Mutating an antibody Fv against a Rhodospirillales plasmid stabilization protein

Target sequence: MIAFTPEARQQVSDLRQYYEERDRPAAIRGLSDALEAAWKRIVANPAAGLAAPRPYPALASRGRAWIKSGRYWIAYSTTDTPVIVGVFYDAADIPNRV

Starting Fv: VH: QVQLQQSGPELVRPGASVKISCKASGYTFTIHEMNWVKQRPGQGLEWIGWIDPADGETKYNEKFKGKATLTVDKSSSTAFMQLSSLTSEDSAVYFCATAVLGKGLYWGQGTTVTVSS VL: DIVMTQAAFSNPVTLGTSASISCRSSKSLLHKSGNNQLYWYLQRPGQSPQLLIYRASNRDSGVPDRFSGSGSGTDFALRISRVEAEDVGVYYCGQALGQTYTFGTGTKLELK

This is the structural model for those sequences.
């Protein structure tokens, strides 16, 4: 089971709704696949994530790491048990949401 | 900042082809479809189609099938539109536009194509 | 195809007063999600279109609060309170239901 903060769960819901409104079922499937693939990598090696999302090195923060999975940037907590804290389909929006 | 920088103006002859470019920066190029829109002088906006940079899937307005061909180069974060068999009706400003941020369209500066004999 | 209808001109307005621009679609733009797939753009003279309103009523980041969108289904309006000189241009409504885009013919906002 993938662990999400409430904020990250809302971001996934918003992305799914966006793709539904555009009649993009392949993108919905791609989101699900990206989240599952990211979660497996996070659980297997929480320390392997990037300190910051590209192209924003200034967003590096203690206890948070990033991976790119499919077309998504995924932020997760590294302080204790890993949990996904953000899901972003657009890197340009990351500075406004972290 | 999302930025879409289009290639410069084109002056071309009837029957020729033209390829215009749209270079994306400030976001991940493969994240959302790139749209193309036509605007004739003093006229409204007419959607041509989109291409998904991740896999090359396209959707065209039927009016532009056979006229416009959309492609991308992921390595340079650049989308292209080729217009073929040009006539005076193809003289227009052409915009690229993308729906990054999960909202409506954000537009390039436009490329003027002038078809004259 | 979904047809989007706009009047070519708004009623002329005095600076500091309000304006309203109407848009009608030939088909309901209300998605089963509860959101209307209707967008408003401003094209100022010599510029590219700029997104103002998404999903009928939400202002894009950086758009002044004097712009507001309303309506649902087939009938929509953009209201501009306290019109300023930089608001002059052509306003387009656009639909994004499904995988296509269709734009209205544009409404020119005039001052006087």
């Amino acid at each position: 089971m993938i662990a999400f903060t409430p904020e990250a769960r809302q971001q996934v819901s918003d992305l799914r709704q966006y793709y539904e409104e555009r009649d993009r079922p392949a993108a919905i499937r791609g989101l699900s696949d990206a989240l599952e693939a990211a979660w497996k990598r996070i659980v297997a090696n929480p320390a392997a994530g990037l300190a910051a999302p590209r192209p924003y090195p200034a967003l590096a923060s203690r206890g948070r790491a990033w991976i790119k999975s499919g077309r998504y940037w995924i932020a997760y907590s590294t302080t204790d048990t890993p949990v996904i804290v953000g899901v972003f389909y657009d890197a340009a929006d990351i500075p406004n949401r972290v | 900042q999302v930025q879409l920088q289009q290639s410069g103006p084109e002056l071309v002859r009837p029957g020729a082809s033209v390829k215009i470019s749209c270079k994306a920066s400030g976001y991940t190029f493969t994240i959302h479809e790139m749209n193309w829109v036509k605007q004739r002088p003093g006229q409204g906006l007419e959607w041509i189609g989109w291409i998904d940079p991740a896999d090359g899937e396209t959707k065209y307005n039927e009016k532009f099938k056979g006229k416009a061909t959309l492609t991308v180069d992921k390595s340079s974060s650049t989308a292209f539109m080729q217009l073929s068999s040009l006539t005076s009706e193809d003289s227009a400003v052409y915009f690229c536009a993308t729906a990054v941020l999960g909202k409506g369209l954000y537009w390039g500066q436009g490329t003027t194509v002038t078809v004259s004999s | 195809d979904i047809v989007m209808t706009q009047a070519a001109f708004s009623n002329p307005v005095t600076l500091g007063t309000s304006a309203s621009i109407s848009c009608r679609s030939s088909k309901s733009l209300l998605h089963k999600s509860g959101n209307n797939q209707l967008y408003w753009y401003l094209q100022r003279p010599g510029q590219s279109p700029q997104l103002l309103i998404y999903r009928a009523s939400n202002r894009d980041s950086g758009v002044p609060d004097r712009f507001s969108g309303s309506g649902s289904g087939t009938d929509f309006a953009l209201r501009i309170s306290r019109v300023e000189a930089e608001d002059v241009g052509v306003y387009y409504c656009g639909q994004a239901l499904g995988q296509t885009y269709t734009f209205g013919t544009g409404t020119k906002l005039e001052l006087k």

The site took in a helical stretch spanning D14 to R22, the loop residues D23 and R24, strand residue K68, loop residues R71 and Y89, and a helical segment spanning A92 to R97. Target residues have no prefix, while H: and L: mark the antibody's heavy and light chains, each numbered sequentially. All structures and outcomes here were computer predictions, not lab measurements. Each mutant was compared with the reference, meaning the best design up to that point.

1. H:I31→S changed CDR-H1 of the starting Fv, which could not be docked reliably, so the isoleucine's contacts were unknown. The mutation was computed to be favorable, and this mutant became the reference. The serine hydrogen-bonded to the Y89 backbone and lay against Y89 and D90. A small hydroxyl probably suited this polar loop edge better than a branched hydrocarbon.

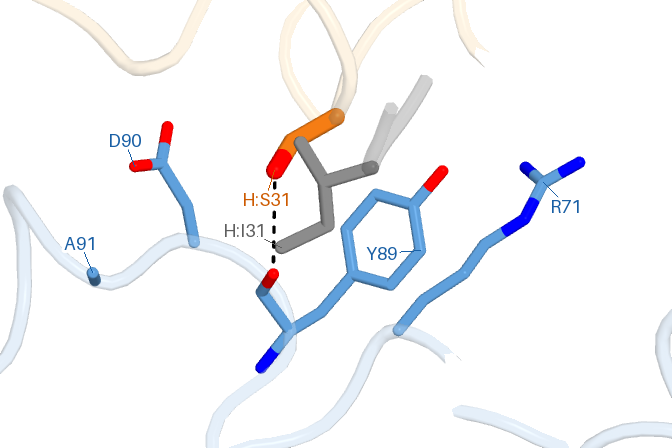
H:I31→S near R71, Y89, D90 and A91, with the old side chain gray, the new one orange and target residues blue. Only one of the repeated predictions is pictured each time, with dashes for its possible hydrogen bonds; some don't hold up in repeat predictions, and the text doesn't count them.

2. H:L101→Q replaced a CDR-H3 leucine nestled against L15, Y18 and Y89. It was computed to be unfavorable and was dropped. Glutamine made a hydrogen bond to D93 but gave up the packing, which suggested that burying hydrophobic surface was worth more here.

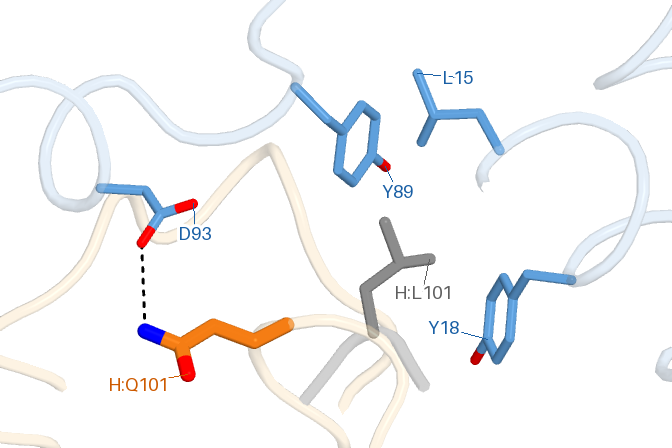
H:L101→Q with L15, Y18, Y89 and D93.

3. L:Y101→E swapped out a CDR-L3 tyrosine that rested on R22. The result was computed to be neutral, so the tyrosine stayed. Glutamate formed a salt bridge with R22, perhaps gaining only enough to repay the lost ring contact and the cost of shedding water.

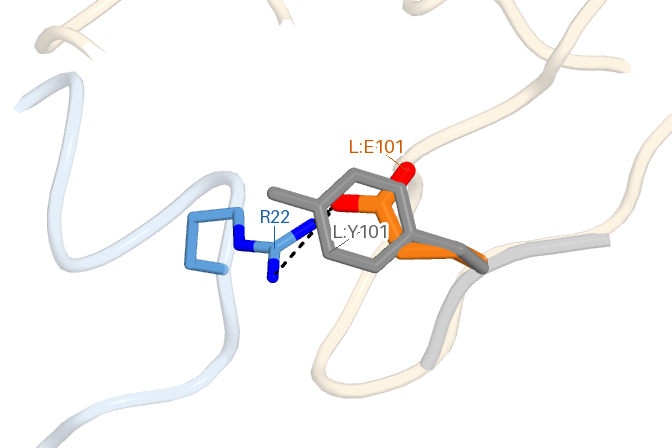
L:Y101→E beside R22.

4. L:H31→N altered a CDR-L1 histidine that hydrogen-bonded to the E20 backbone and packed against E20 and E21. This was computed to be strongly unfavorable and was discarded. The mutant had no dependable pose. Asparagine can also donate hydrogen bonds, so the ring's reach and packing surface were probably what mattered.

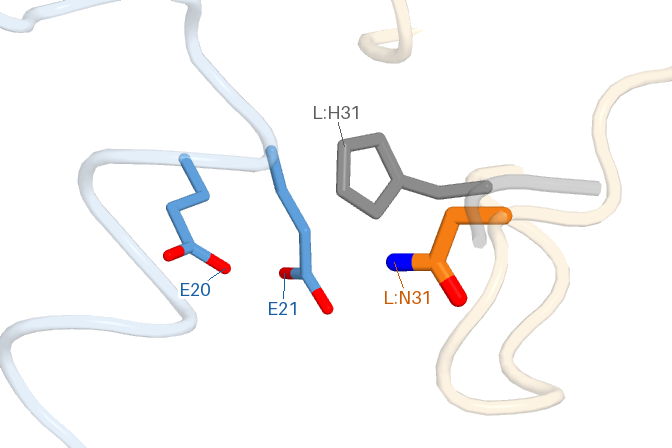
L:H31→N laid onto the earlier design's pose, with E20 and E21.

5. H:T28→S removed a methyl from a CDR-H1 threonine that hydrogen-bonded to D90 through both backbone and side chain. The mutant was computed to be unfavorable, and threonine was retained. Serine still touched D90 but made neither bond, and H:S31 lost its D90 packing, though L:R55 gained a salt bridge to E21. The methyl may have helped orient the hydroxyl in this pose.

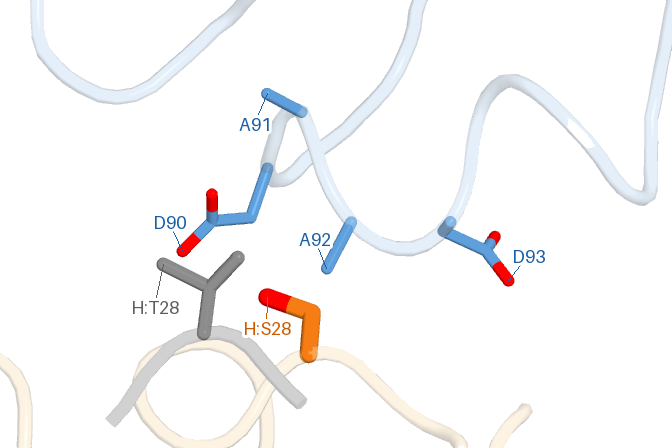
H:T28→S with D90, A91, A92 and D93.

6. L:Q99→G deleted a CDR-L3 side chain that hydrogen-bonded to the D23 backbone and lay along D23 and R24. It was computed to be neutral and was not adopted. Glycine only grazed E21 and R22, and the backbones of L:A96 and L:G98 lost their bonds to R22. The contacts did not explain why these losses cost so little.

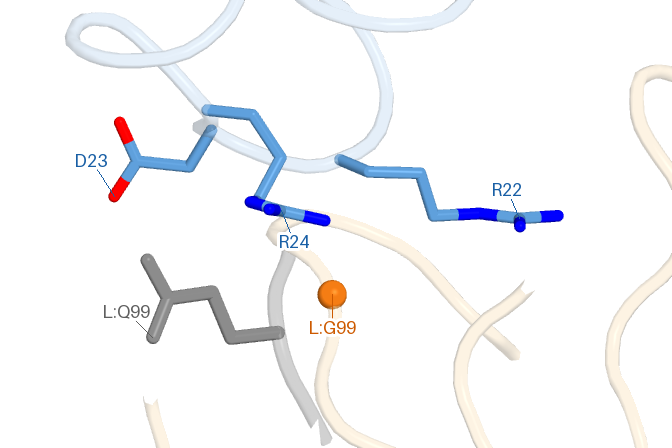
L:Q99→G with R22, D23 and R24.

7. H:F29→S came with L:Y101→W. The phenylalanine had no consistent target contact, while the tyrosine rested on R22. Together they were computed to be favorable, giving a new reference. Serine only brushed D93 and tryptophan only brushed R22, but the interface rearranged. H:E33 gained a hydrogen bond to Y18 and the L:Q99 backbone gained one to R22, while H:T28 lost a bond to D90 and H:S31 lost its Y89 bond and D90 packing. The benefit probably came from this reseating and could not be assigned to either mutation.

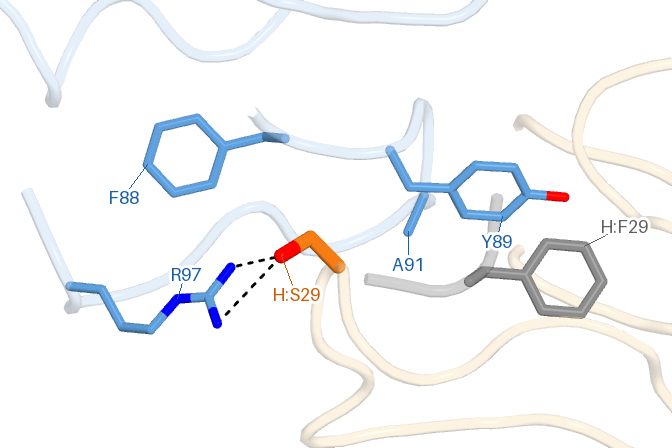
H:F29→S with F88, Y89, A91 and R97, the old binder laid onto the new pose.

8. H:H32→M replaced a CDR-H1 histidine that sat among Y18, Y19 and Y89 and hydrogen-bonded to Y19. Methionine was computed to be favorable and was carried forward. It kept all three tyrosine contacts and also reached L15, while H:Y27 settled on D93 and L:Q99 traded its R22 backbone bond for packing on R24. A flexible nonpolar chain seemed to fill this aromatic pocket well enough to outweigh the missing Y19 bond.

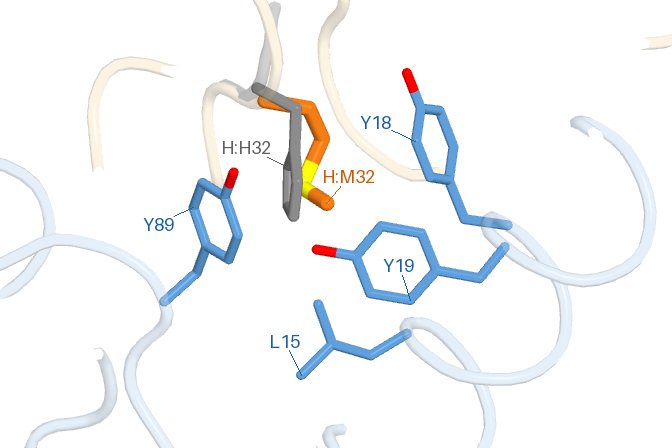
H:H32→M among L15, Y18, Y19 and Y89.

9. H:S29→L and H:T30→R changed neighbors in CDR-H1. The serine skimmed D93 and R97, and the threonine packed against Y89 and D93 and hydrogen-bonded to R97. The pair was computed to be neutral, leaving the reference unchanged. Leucine stayed marginal. Arginine formed a salt bridge with D14 and a backbone bond to D93, but it also pressed against the positive R97, so attraction and repulsion may have canceled.

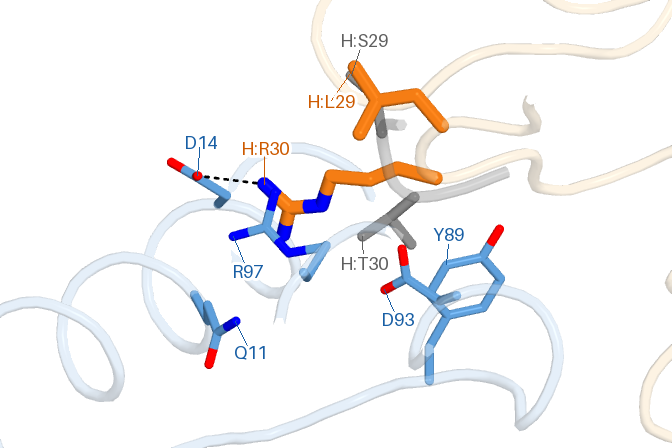
H:T30→R and H:S29→L with Q11, D14, Y89, D93 and R97.

10. L:Q37→L replaced a CDR-L1 glutamine that both packed against E21 and hydrogen-bonded to it. This was computed to be neutral, and glutamine remained. Leucine preserved the packing without the bond, while L:S33 picked up Q17 and L:Q99 regained its backbone bond to R22. That particular bond to E21 looked dispensable, possibly because nearby contacts compensated.

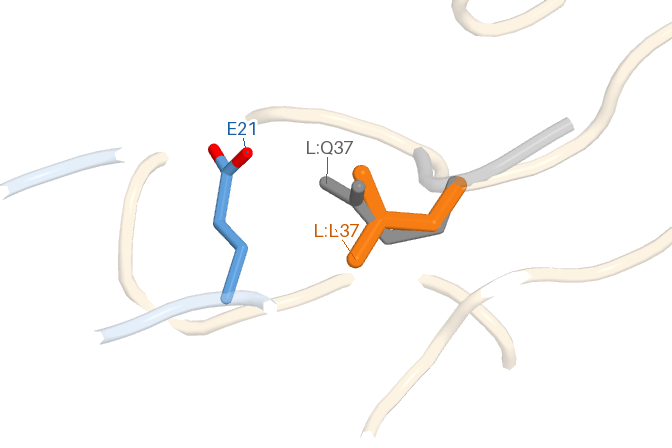
L:Q37→L beside E21.

11. H:M32→I was paired with L:W101→T. The methionine touched L15, Y18, Y19 and Y89, whereas the tryptophan had no lasting contact. The combination was computed to be neutral and was set aside. Isoleucine held the three tyrosines but missed L15, and threonine barely reached R22. H:E33 gained a salt bridge to R22, while H:D52 and H:D55 lost theirs to R71. The pocket apparently tolerated another aliphatic residue.

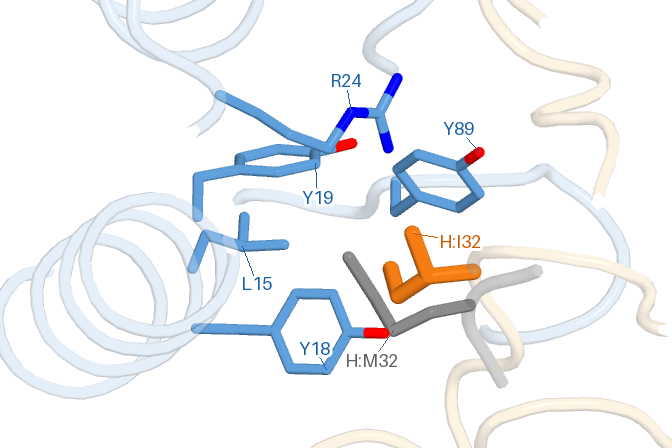
H:M32→I with L15, Y18, Y19, R24 and Y89.

12. H:T30→L and H:M32→Y replaced the threonine that contacted Y89, D93 and R97 and the methionine in the tyrosine pocket. This mutant was computed to be unfavorable, and neither change was kept. Leucine made no stable contact, tyrosine touched only Y18 and Y89, and H:E33 left Y18 for a salt bridge with R22. The lost hydroxyl at position 30, a rigid ring fitting poorly at 32, or both could have been responsible.

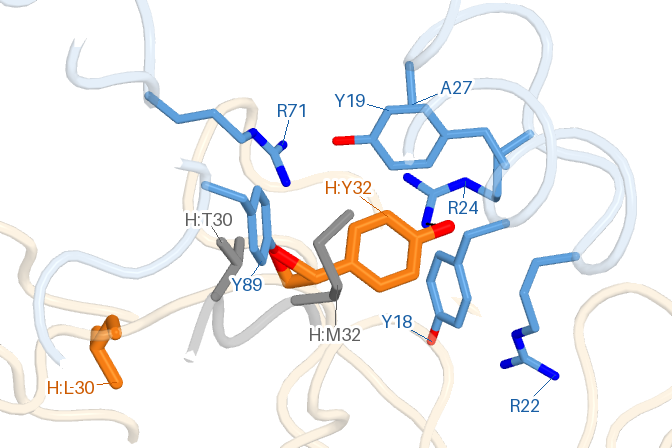
H:M32→Y and H:T30→L with Y18, Y19, R22, R24, R71 and Y89, the old binder laid onto the new pose.

13. H:T28→F and L:L97→F put rings in place of a threonine that now only grazed N96 and a CDR-L3 leucine that grazed E21. They were computed to be neutral and were not retained. The phenylalanines made glancing contact with D93 and E21, respectively, so the added bulk seemingly found nothing to fill.

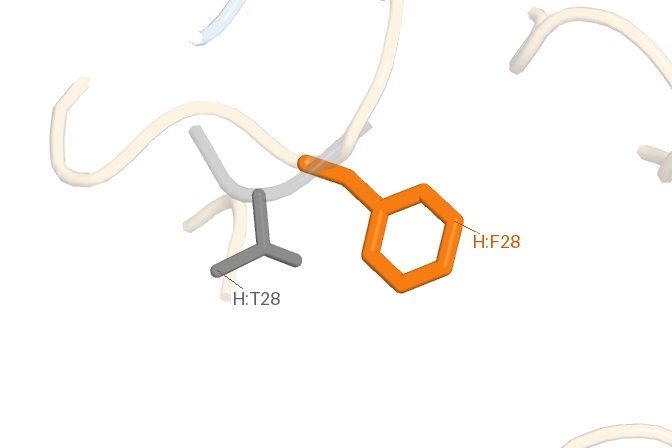
H:T28→F with the old binder laid onto the new pose and no target residue near enough to draw.

14. H:A54→F came with L:L97→R. The CDR-H2 alanine packed against R71 and Y89, and the leucine just brushed E21. The double mutant was computed to be favorable and took over as the reference. Phenylalanine lay against R71, and arginine remained at the fringe of E21, while H:D52 lost a salt bridge to R24 and H:Y27 left D93. A cation–π interaction with R71 or longer-range attraction to E21 could have helped, but neither mutation was tested alone.

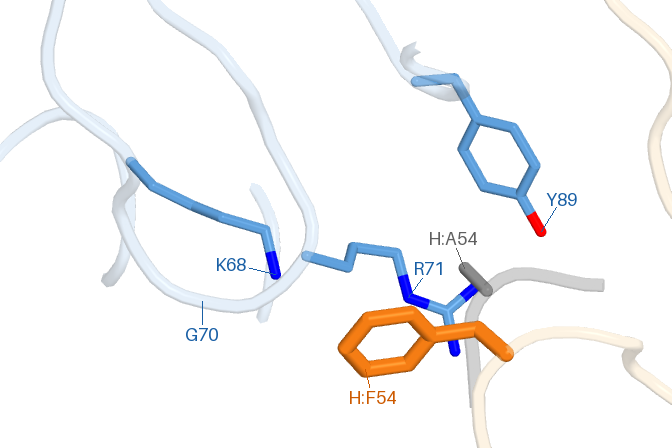
H:A54→F with K68, G70, R71 and Y89.

15. H:T28→N changed the threonine at the edge of N96. It was computed to be neutral, so the reference stood. Asparagine touched N96 just as lightly, and the L:A96 backbone gained a bond to R22. Position 28 had probably become more tolerant since losing its hold on D90.

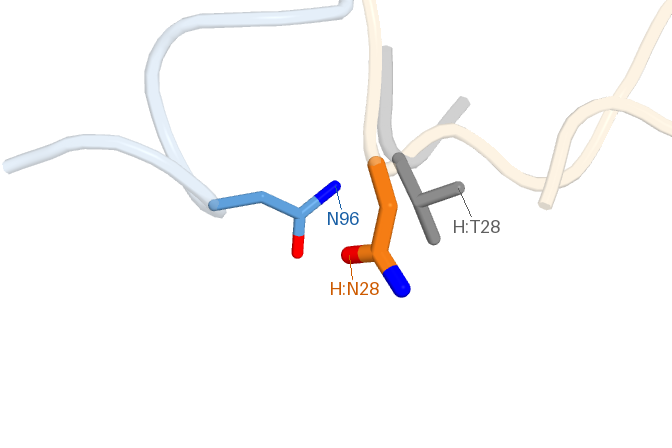
H:T28→N beside N96.

16. H:T28→D and L:N35→F replaced that same peripheral threonine and a CDR-L1 asparagine hydrogen-bonded to E21. The pair was computed to be unfavorable and was dropped. Aspartate skimmed A92 and R97, and phenylalanine packed against Q17 instead of bonding to E21. Despite a few new contacts elsewhere, H:Y27 lost its backbone bond to N96, and H:T30 lost its Y89 packing and D93 bond. Either the loosened CDR-H1 or the missing E21 partner could have explained the setback.

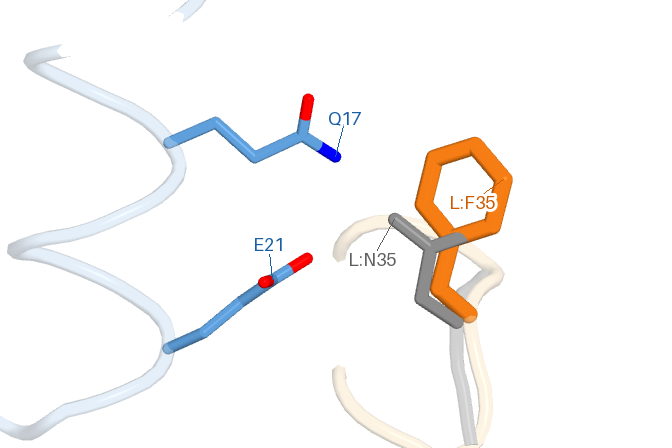
L:N35→F with Q17 and E21.

The best design overall was mutant 14, carrying H:F29→S, H:I31→S, H:H32→M, H:A54→F, L:L97→R and L:Y101→W. It was computed to be far more favorable than the start and had a confidently predicted interface.

Final Fv: VH: QVQLQQSGPELVRPGASVKISCKASGYTSTSMEMNWVKQRPGQGLEWIGWIDPFDGETKYNEKFKGKATLTVDKSSSTAFMQLSSLTSEDSAVYFCATAVLGKGLYWGQGTTVTVSS VL: DIVMTQAAFSNPVTLGTSASISCRSSKSLLHKSGNNQLYWYLQRPGQSPQLLIYRASNRDSGVPDRFSGSGSGTDFALRISRVEAEDVGVYYCGQARGQTWTFGTGTKLELK

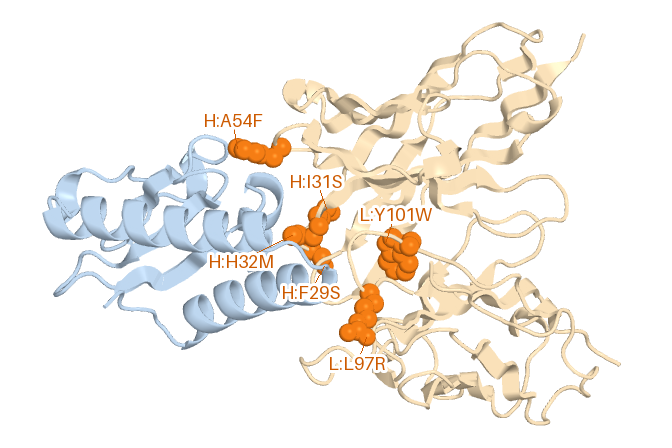
The final complex, with the target pale blue, the binder pale orange and side chains that differ from the start as orange spheres.

The predictions favored a hydrophobic center, with aliphatic side chains at H:32 and H:101 covering L15, Y18, Y19 and Y89. Beside it, H:T30 offered a small hydroxyl to D93 and R97, and H:Y27 held A92 and N96. The target's arginines took acids and aromatic rings: H:E33, H:E57 and H:W50 at R24, and H:D52 and H:F54 at R71.

On the light chain, the predictions favored histidine at L:31 against E20 and E21, with polar partners for E21 at L:33 and L:35, while L:37 also accepted leucine. L:G98 and L:Q99 bonded along the E21 to D23 stretch, largely through backbone atoms.

The clearest changes to avoid were glutamine at H:101 and asparagine at L:31. Tyrosine at H:32, leucine at H:30, aspartate at H:28 and phenylalanine at L:35 were suspect, though each appeared only in a pair. A new salt bridge or extra bulk at the rim was no assurance of a predicted gain.